Scientist: A histidine sits on a loop at the end of a helix in our target, S-adenosylmethionine tRNA ribosyltransferase from Bacteroidota, and the starting nanobody surrounds it with three side chains.

The target is: MQHYEEIATTILSTATHRGAEKSTCPSEIARMLFPDNWRNHMQDVREVATDLHKKGSVVITQKGVPVDVEHMKGPVRIKISKIN

The starting nanobody is: EVQLVESGGGLVQPGGSLRLSCAASGRLSIINLMAWYRQAPGKGRELVAGIFSSGVEAYADSVKGRFTISRDNAKNTLYLQMNSLRPEDTAVYYCAAIRFVRLPGPTSFLELIDYWGQGTLVTVSS

Folding the sequences together gives this model.
Amino acid sequence: MQHYEEIATTILSTATHRGAEKSTCPSEIARMLFPDNWRNHMQDVREVATDLHKKGSVVITQKGVPVDVEHMKGPVRIKISKIN
Amino acid sequence: EVQLVESGGGLVQPGGSLRLSCAASGRLSIINLMAWYRQAPGKGRELVAGIFSSGVEAYADSVKGRFTISRDNAKNTLYLQMNSLRPEDTAVYYCAAIRFVRLPGPTSFLELIDYWGQGTLVTVSS
Repeated sequence: MQHYEEIATTILSTATHRGAEKSTCPSEIARMLFPDNWRNHMQDVREVATDLHKKGSVVITQKGVPVDVEHMKGPVRIKISKIN
Repeated sequence: EVQLVESGGGLVQPGGSLRLSCAASGRLSIINLMAWYRQAPGKGRELVAGIFSSGVEAYADSVKGRFTISRDNAKNTLYLQMNSLRPEDTAVYYCAAIRFVRLPGPTSFLELIDYWGQGTLVTVSS
């Protein structure tokens, strides 16, 4: 995937500074990196977020509850996982 | 390791301009992202603008079209040109250097290591 490192770094750095109780979302990340065509990159951002989730770095939530990443539909939030 | 020193903050009227500088030194070759963050009273730090080692730039929606990040590699200096300033831009601005690290282990956890300057205050007020 193109831009994996930029997308992953932006997700992690944005969510980290908002703390474990705060979050970001895919549209915010896409707009930061790809302002002219951010909608075309929404899938890339969601895929990177899913990979980060599978690696244990983030939790993806919907309406405050962790989502099944295989059936994710609609707006989601991305939060830093608490590790250890 | 990495040292960052900001300068250029101050008091400016709404609609005015200001240019922030961040002198970087140390082990810069391992840094993936150089960025400006800001923190208003009672809030967390938010990304304002960043430039990746690849040259890709990122901007917060609130500053697009008004702020420009740039880098002088010969001087190891990061700049933030801030135009059309608004009172809501009032904050302490921090320079940050961010390294992306893959940790070994069962999950191959991805982590950021970040370095910060001391911050420089920008006040936008009439």

How do they fit together?

Colleague: Every verdict on binding comes from a predicted interface, so outcomes and structures alike are computed, not measured. Numbering is sequential along each chain, with no antibody scheme. That histidine is target His17, held by binder Tyr37, Asp114 and Trp116. The binder's CDR2 loop lies against target Glu6, Thr9, Met32 and Leu33, while CDR3 reaches target Leu12 and the stretch from Lys55 to Ser57. This design is our initial baseline.

Scientist: What happens with Phe52Ile and Phe109His in the binder?

Colleague: That mutant is predicted to bind far worse. In the baseline, Phe52 of CDR2 rests against target Glu6, Thr9 and Leu33, and Phe109 of CDR3 covers target Gly56 and Ser57. The mutant has no reliable placement, so its contacts are unknown and either substitution could be responsible.

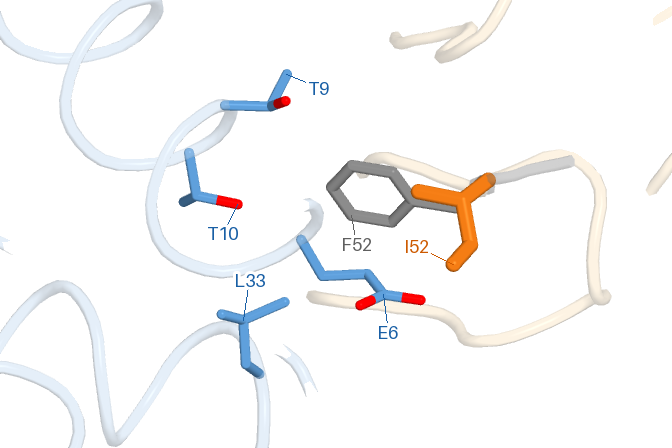
Phe52Ile is overlaid on the baseline pose, with the old side chain gray, the new one orange, and target Glu6, Thr9, Thr10 and Leu33 blue. Only one of the repeated predictions is pictured each time, with dashes for its possible hydrogen bonds; the text follows the consensus of the predictions, so the two can differ.

Scientist: And Phe52Asp with Phe109Thr?

Colleague: It underperforms badly in silico, with no trustworthy pose. Aspartate would replace a broad aromatic surface with a negative charge beside target Glu6. Repulsion is plausible, though the binder also loses its ring at 109.

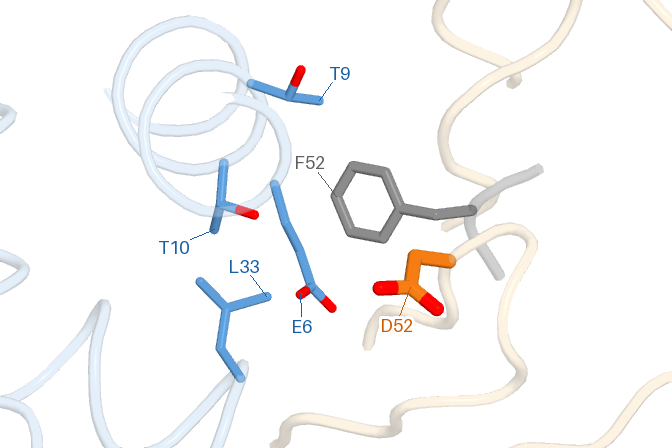
Phe52Asp is shown with target Glu6, Thr9, Thr10 and Leu33.

Scientist: What about Arg102Ile and Leu112Trp, both in CDR3?

Colleague: Together they are predicted to diminish binding. Binder residue 102 trades a glancing contact with target Lys55 for packing against Tyr4. The tryptophan keeps leucine's contacts with target Leu12 and Ser13 and adds Thr9. However, binder Phe109 leaves target Gly56, and binder Leu110 loses its backbone hydrogen bond to target Ser57. The added bulk may displace the loop.

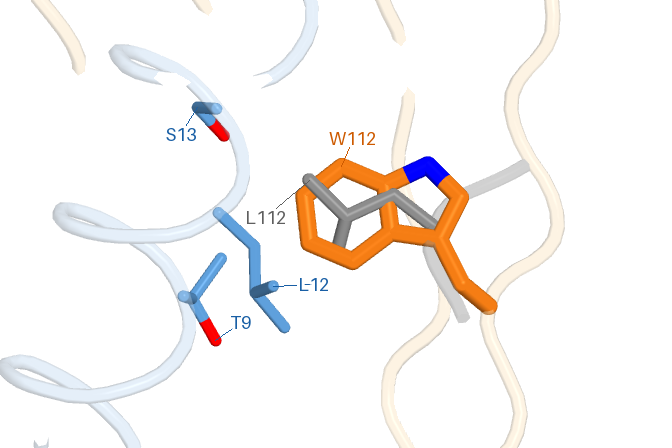
Leu112Trp appears beside target Thr9, Leu12 and Ser13.

Scientist: How does Phe52Pro with Phe100Ser fare?

Colleague: It is expected to be a much weaker binder, and its placement is uncertain. It removes both the CDR2 ring that lies on target Glu6, Thr9 and Leu33 and the CDR3 ring that meets target Leu12. The smaller replacements probably cannot fill those spaces, and proline may also distort the backbone.

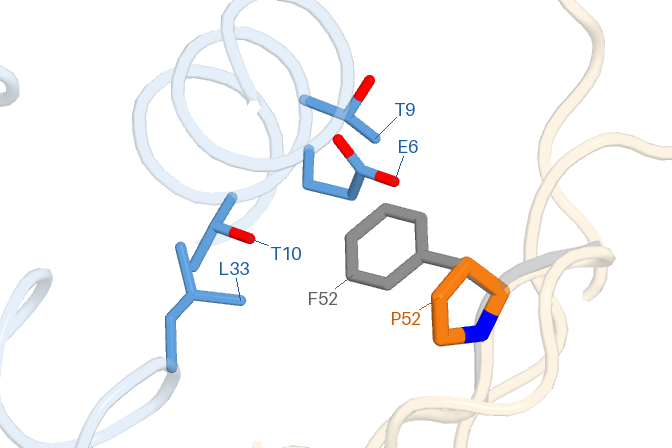
Phe52Pro is laid onto the baseline pose near target Glu6, Thr9, Thr10 and Leu33.

Scientist: Suppose CDR2 takes Glu57Met and Ala58Tyr.

Colleague: Predicted binding falls sharply. Binder Glu57 only grazes target Met32 and Leu33 in the baseline, while binder Ala58 sits against that methionine. Tyrosine might be too large there, but without a dependable pose that remains a guess.

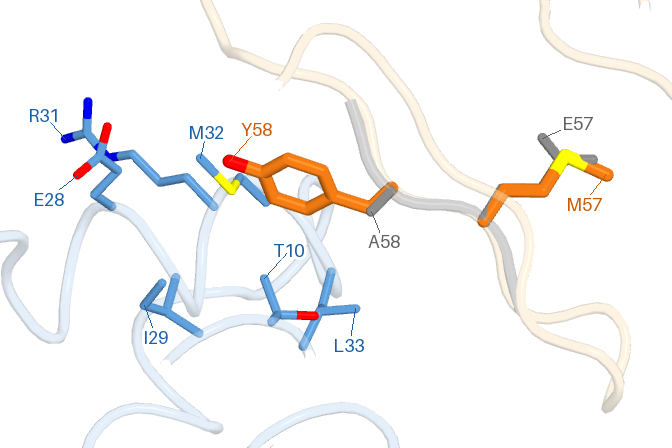
Ala58Tyr and Glu57Met are overlaid on the baseline pose with target Thr10, Glu28, Ile29, Arg31, Met32 and Leu33.

Scientist: What do Leu33Ile, Phe52Leu, Ser108Gly and Leu110Pro do to the binder?

Colleague: The mutant underperforms heavily in silico and cannot be placed with confidence. Besides removing the ring at 52, it alters the CDR1 leucine that meets target Thr9 and a serine that skims target Lys55. Binder Leu110 normally lies against that lysine and hydrogen-bonds through its backbone to target Ser57. Proline restricts the backbone and has no amide hydrogen, so it could disrupt that arrangement, although the four effects cannot be separated.

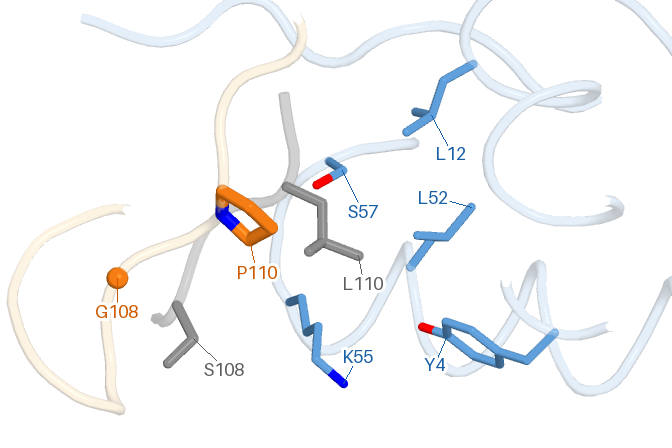
Leu110Pro and Ser108Gly are laid onto the baseline pose near target Tyr4, Leu12, Leu52, Lys55 and Ser57.

Scientist: And Asn32Gln, Phe109Leu, Leu110Trp and Leu112Val?

Colleague: This combination is predicted to bind far worse. In the baseline, Asn32 of CDR1 hydrogen-bonds to target Glu5, and the three CDR3 residues cover target Leu12, Ser13 and Lys55 through Ser57. Reshaping them all may spoil the fit, but there is no credible pose to show how.

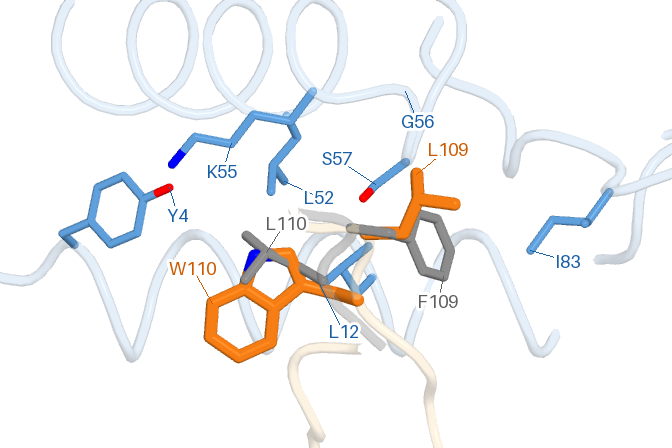
Leu110Trp and Phe109Leu are shown with target Tyr4, Leu12, Leu52, Lys55, Gly56, Ser57 and Ile83.

Scientist: What about Tyr59Leu with Phe109Arg?

Colleague: It outperforms the baseline by a wide margin in silico and replaces it. Where phenylalanine simply rests on target Gly56 and Ser57, arginine hydrogen-bonds to the backbones of target Gly56 and Ser81 and lies against Gly56 and Ile83. Its long chain and hydrogen-bond donors suit exposed loop carbonyls. Binder Phe100 also gains contact with target Tyr4 and Ala8, and binder Leu110 with that same tyrosine. In CDR2, residue 59 keeps its backbone bond to target Met32, so arginine is the likelier cause, though it is not isolated.

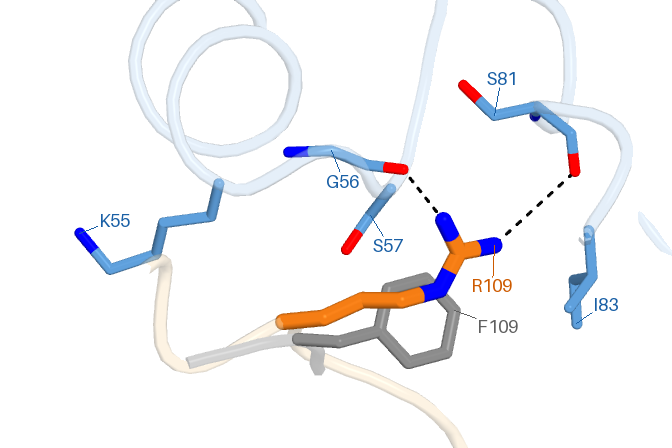
Phe109Arg appears among target Lys55, Gly56, Ser57, Ser81 and Ile83.

Scientist: How does binder Leu33Ile do alone?

Colleague: It is expected to be a weaker binder than the new baseline. Leucine sits firmly against target Thr9, whereas isoleucine hardly reaches it. Branching closer to the backbone probably puts the same bulk in a less useful place.

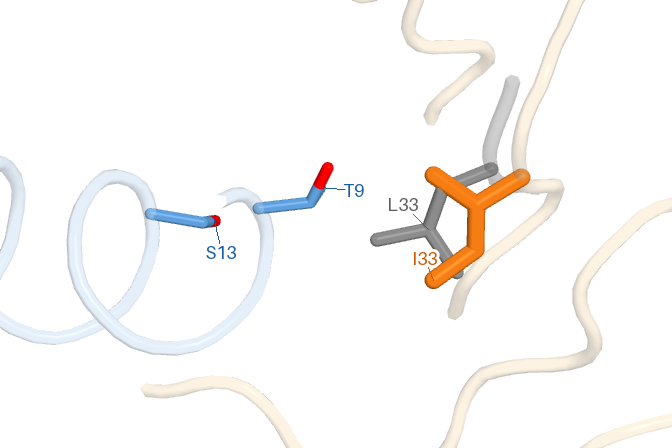
Binder Leu33Ile is shown beside target Thr9 and Ser13.

Scientist: And Ser108Gly alone?

Colleague: That substitution is predicted to boost binding, and it joins the baseline. Both serine and glycine only brush target Lys55, so contacts do not explain the gain. Glycine may let CDR3 turn more comfortably.

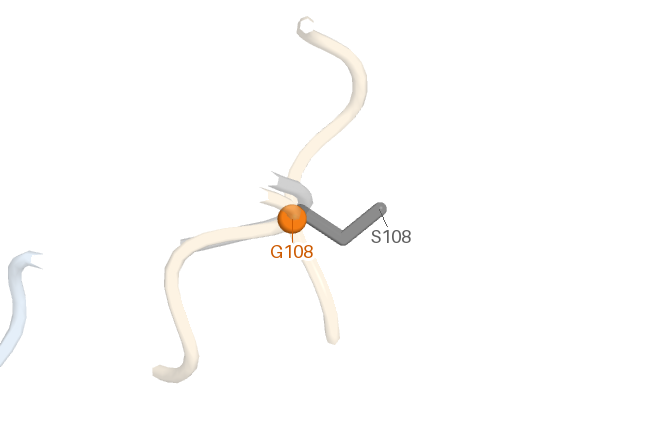
Ser108Gly is shown with no target residue near enough to draw.

Scientist: What follows from Ala58Ser with Arg109Ser?

Colleague: Modelled binding is much worse. Binder residue 58 stays at the fringe of target Met32 and Leu33 either way. Serine at 109 bonds to the backbone of target Lys55, but gives up arginine's bonds to target Gly56 and Ser81 and its packing on Gly56, Ser57 and Ile83. Elsewhere, binder Lys64 gains a bond to target Pro35, and binder Arg45 stops packing against target His17. The result supports the idea that arginine's reach matters.

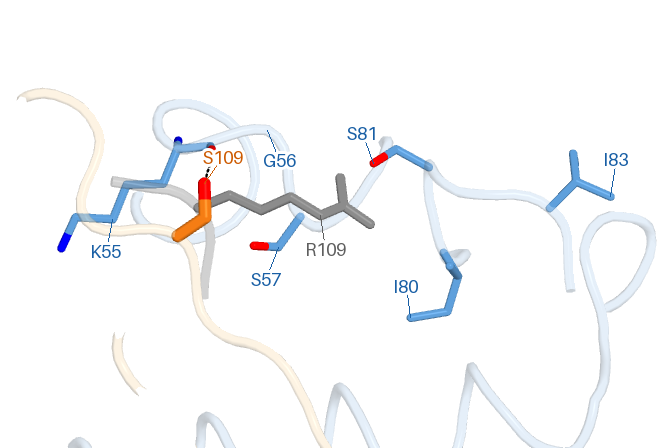
Arg109Ser appears with target Lys55, Gly56, Ser57, Ile80, Ser81 and Ile83.

Scientist: Consider Val56Asn, Ala58Leu, Leu59Tyr and Phe100Leu.

Colleague: This mutant is predicted to bind better, and all four substitutions enter the baseline. Asn56 keeps valine's contact with target Glu6 and adds a hydrogen bond to it. Leu58 reaches target Thr10, Met32 and Leu33, a largely nonpolar patch that alanine scarcely meets. Tyr59 retains the backbone bond to target Met32, while Leu100 gives up close packing on target Tyr4, Glu5, Ala8 and Leu12. Framework contacts adjust too, with binder Leu47 settling onto target Ser13 and Thr14. The CDR2 gains may outweigh the lost ring, but no single substitution can take the credit.

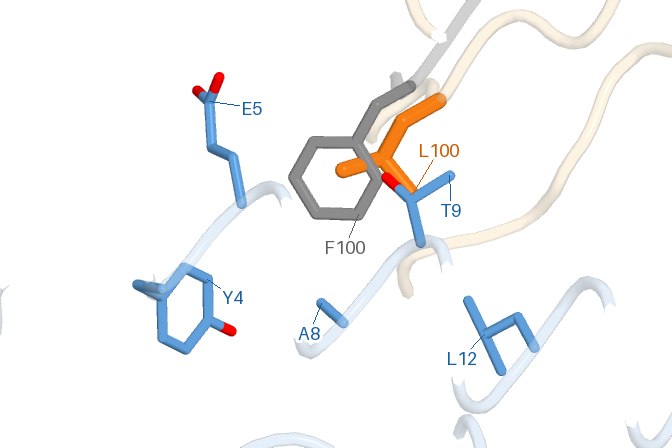
Phe100Leu is shown with target Tyr4, Glu5, Ala8, Thr9 and Leu12.

Scientist: What about Ile30Gly and Glu57Leu?

Colleague: Predicted binding is about the same, so the baseline stays. Position 30 in CDR1 makes no lasting target contact in either form, and binder residue 57 still only skims target Met32 and Leu33. Small shifts elsewhere, including a bond from binder Asn32 to target Glu5, bring no clear benefit.

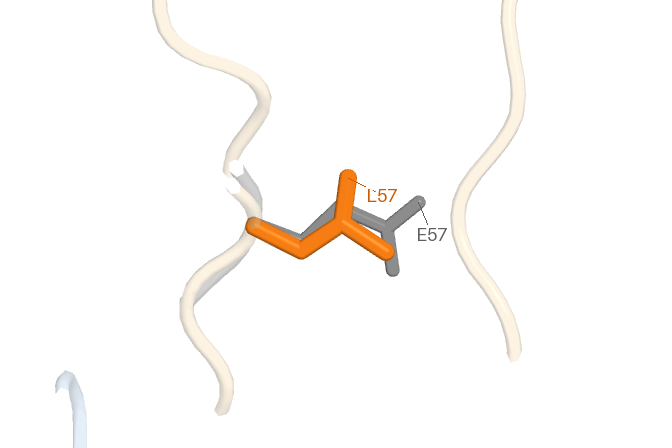
Glu57Leu is shown with no target residue close enough to include.

Scientist: And Tyr59Phe with Glu111Ser?

Colleague: It roughly matches the baseline in silico and is not carried forward. Binder residue 59 bonds to target Met32 backbone to backbone, which tyrosine, leucine and phenylalanine all manage. In CDR3, residue 111 exchanges packing on target Ile83 for a faint contact with Leu12, and binder Arg109 loses its backbone bond to target Lys55 and its contact with Ser57. Those losses appear tolerable.

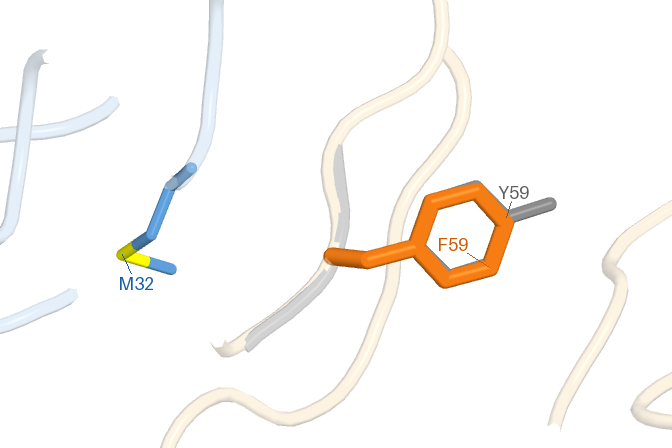
Tyr59Phe appears beside target Met32.

Scientist: How does Leu112Glu compare?

Colleague: It is predicted to diminish binding. Glutamate forms hydrogen bonds to target Ser13 and His17 but abandons leucine's contact with target Leu12. Binder Arg45 also loses its backbone bond to target His17, and binder Leu47 leaves target Ser13 and Thr14. The new bonds probably cannot repay the lost packing and the cost of partly burying a charge.

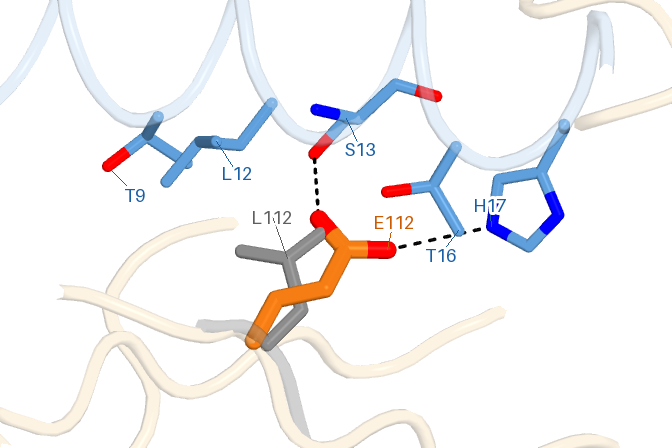
Leu112Glu is shown with target Thr9, Leu12, Ser13, Thr16 and His17.

Scientist: What happens with Asn56His, Leu100Asp, Leu110Val and Glu111Asp?

Colleague: The mutant is expected to be a far weaker binder, and its pose shifts. Binder residue 56 lets go of target Glu6, residue 110 of target Tyr4, Leu52, Lys55 and Ser57, and residue 111 of target Ile83. Binder residue 100, formerly just touching target Glu5, Thr9 and Leu12, now grazes His17. Shorter side chains and an added charge may unseat CDR3, but the blame cannot be divided.

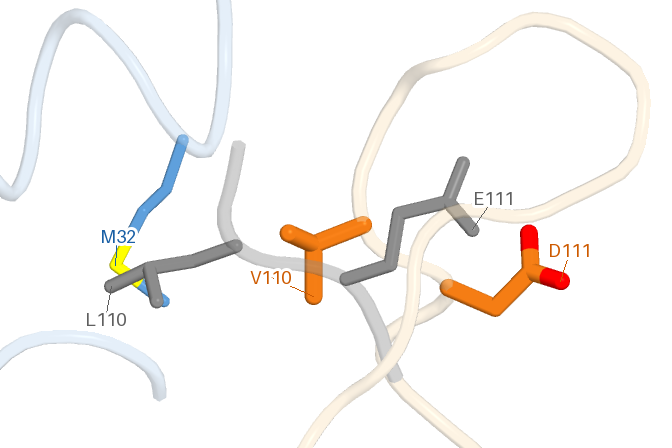
Leu110Val and Glu111Asp are shown with target Met32, the baseline binder being laid onto the new pose.

Scientist: Which design ranks highest overall?

Colleague: The one carrying Val56Asn, Ala58Leu, Phe100Leu, Ser108Gly and Phe109Arg. It is predicted to bind far better than the start, with a confidently modelled interface.

Its sequence is: EVQLVESGGGLVQPGGSLRLSCAASGRLSIINLMAWYRQAPGKGRELVAGIFSSGNELYADSVKGRFTISRDNAKNTLYLQMNSLRPEDTAVYYCAAIRLVRLPGPTGRLELIDYWGQGTLVTVSS

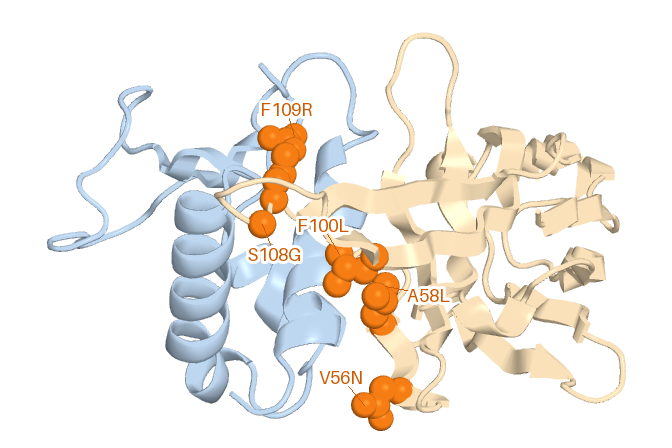
The whole final complex shows the target in pale blue, the binder in pale orange, and side chains that differ from the start as orange spheres.

Scientist: So what does this target want from a binder?

Colleague: In CDR3, the predictions favor arginine at 109 to reach the backbone of target Gly56 and Ser81, with glycine at 108. They favor leucine at 110 against target Tyr4, Leu52 and Lys55, and leucine at 112 against target Leu12 and Ser13. In CDR1, leucine at 33 suits target Thr9 better than isoleucine does.

In CDR2, the favored combination is an aromatic ring at 52, a hydrogen-bond donor at 56 for target Glu6, and a medium nonpolar side chain at 58 for target Met32 and Leu33. Binder position 59 works through its backbone and tolerates several side chains. Binder Tyr37, Arg45, Asp114 and Trp116 hold target His17, though no mutant tests them.

The predictions argue against a negative charge at binder position 112. With less certainty, because those substitutions come in groups, they also argue against removing the ring at 52, shortening 109, replacing the leucine at 110, or putting bulky aromatics at 58 or 112.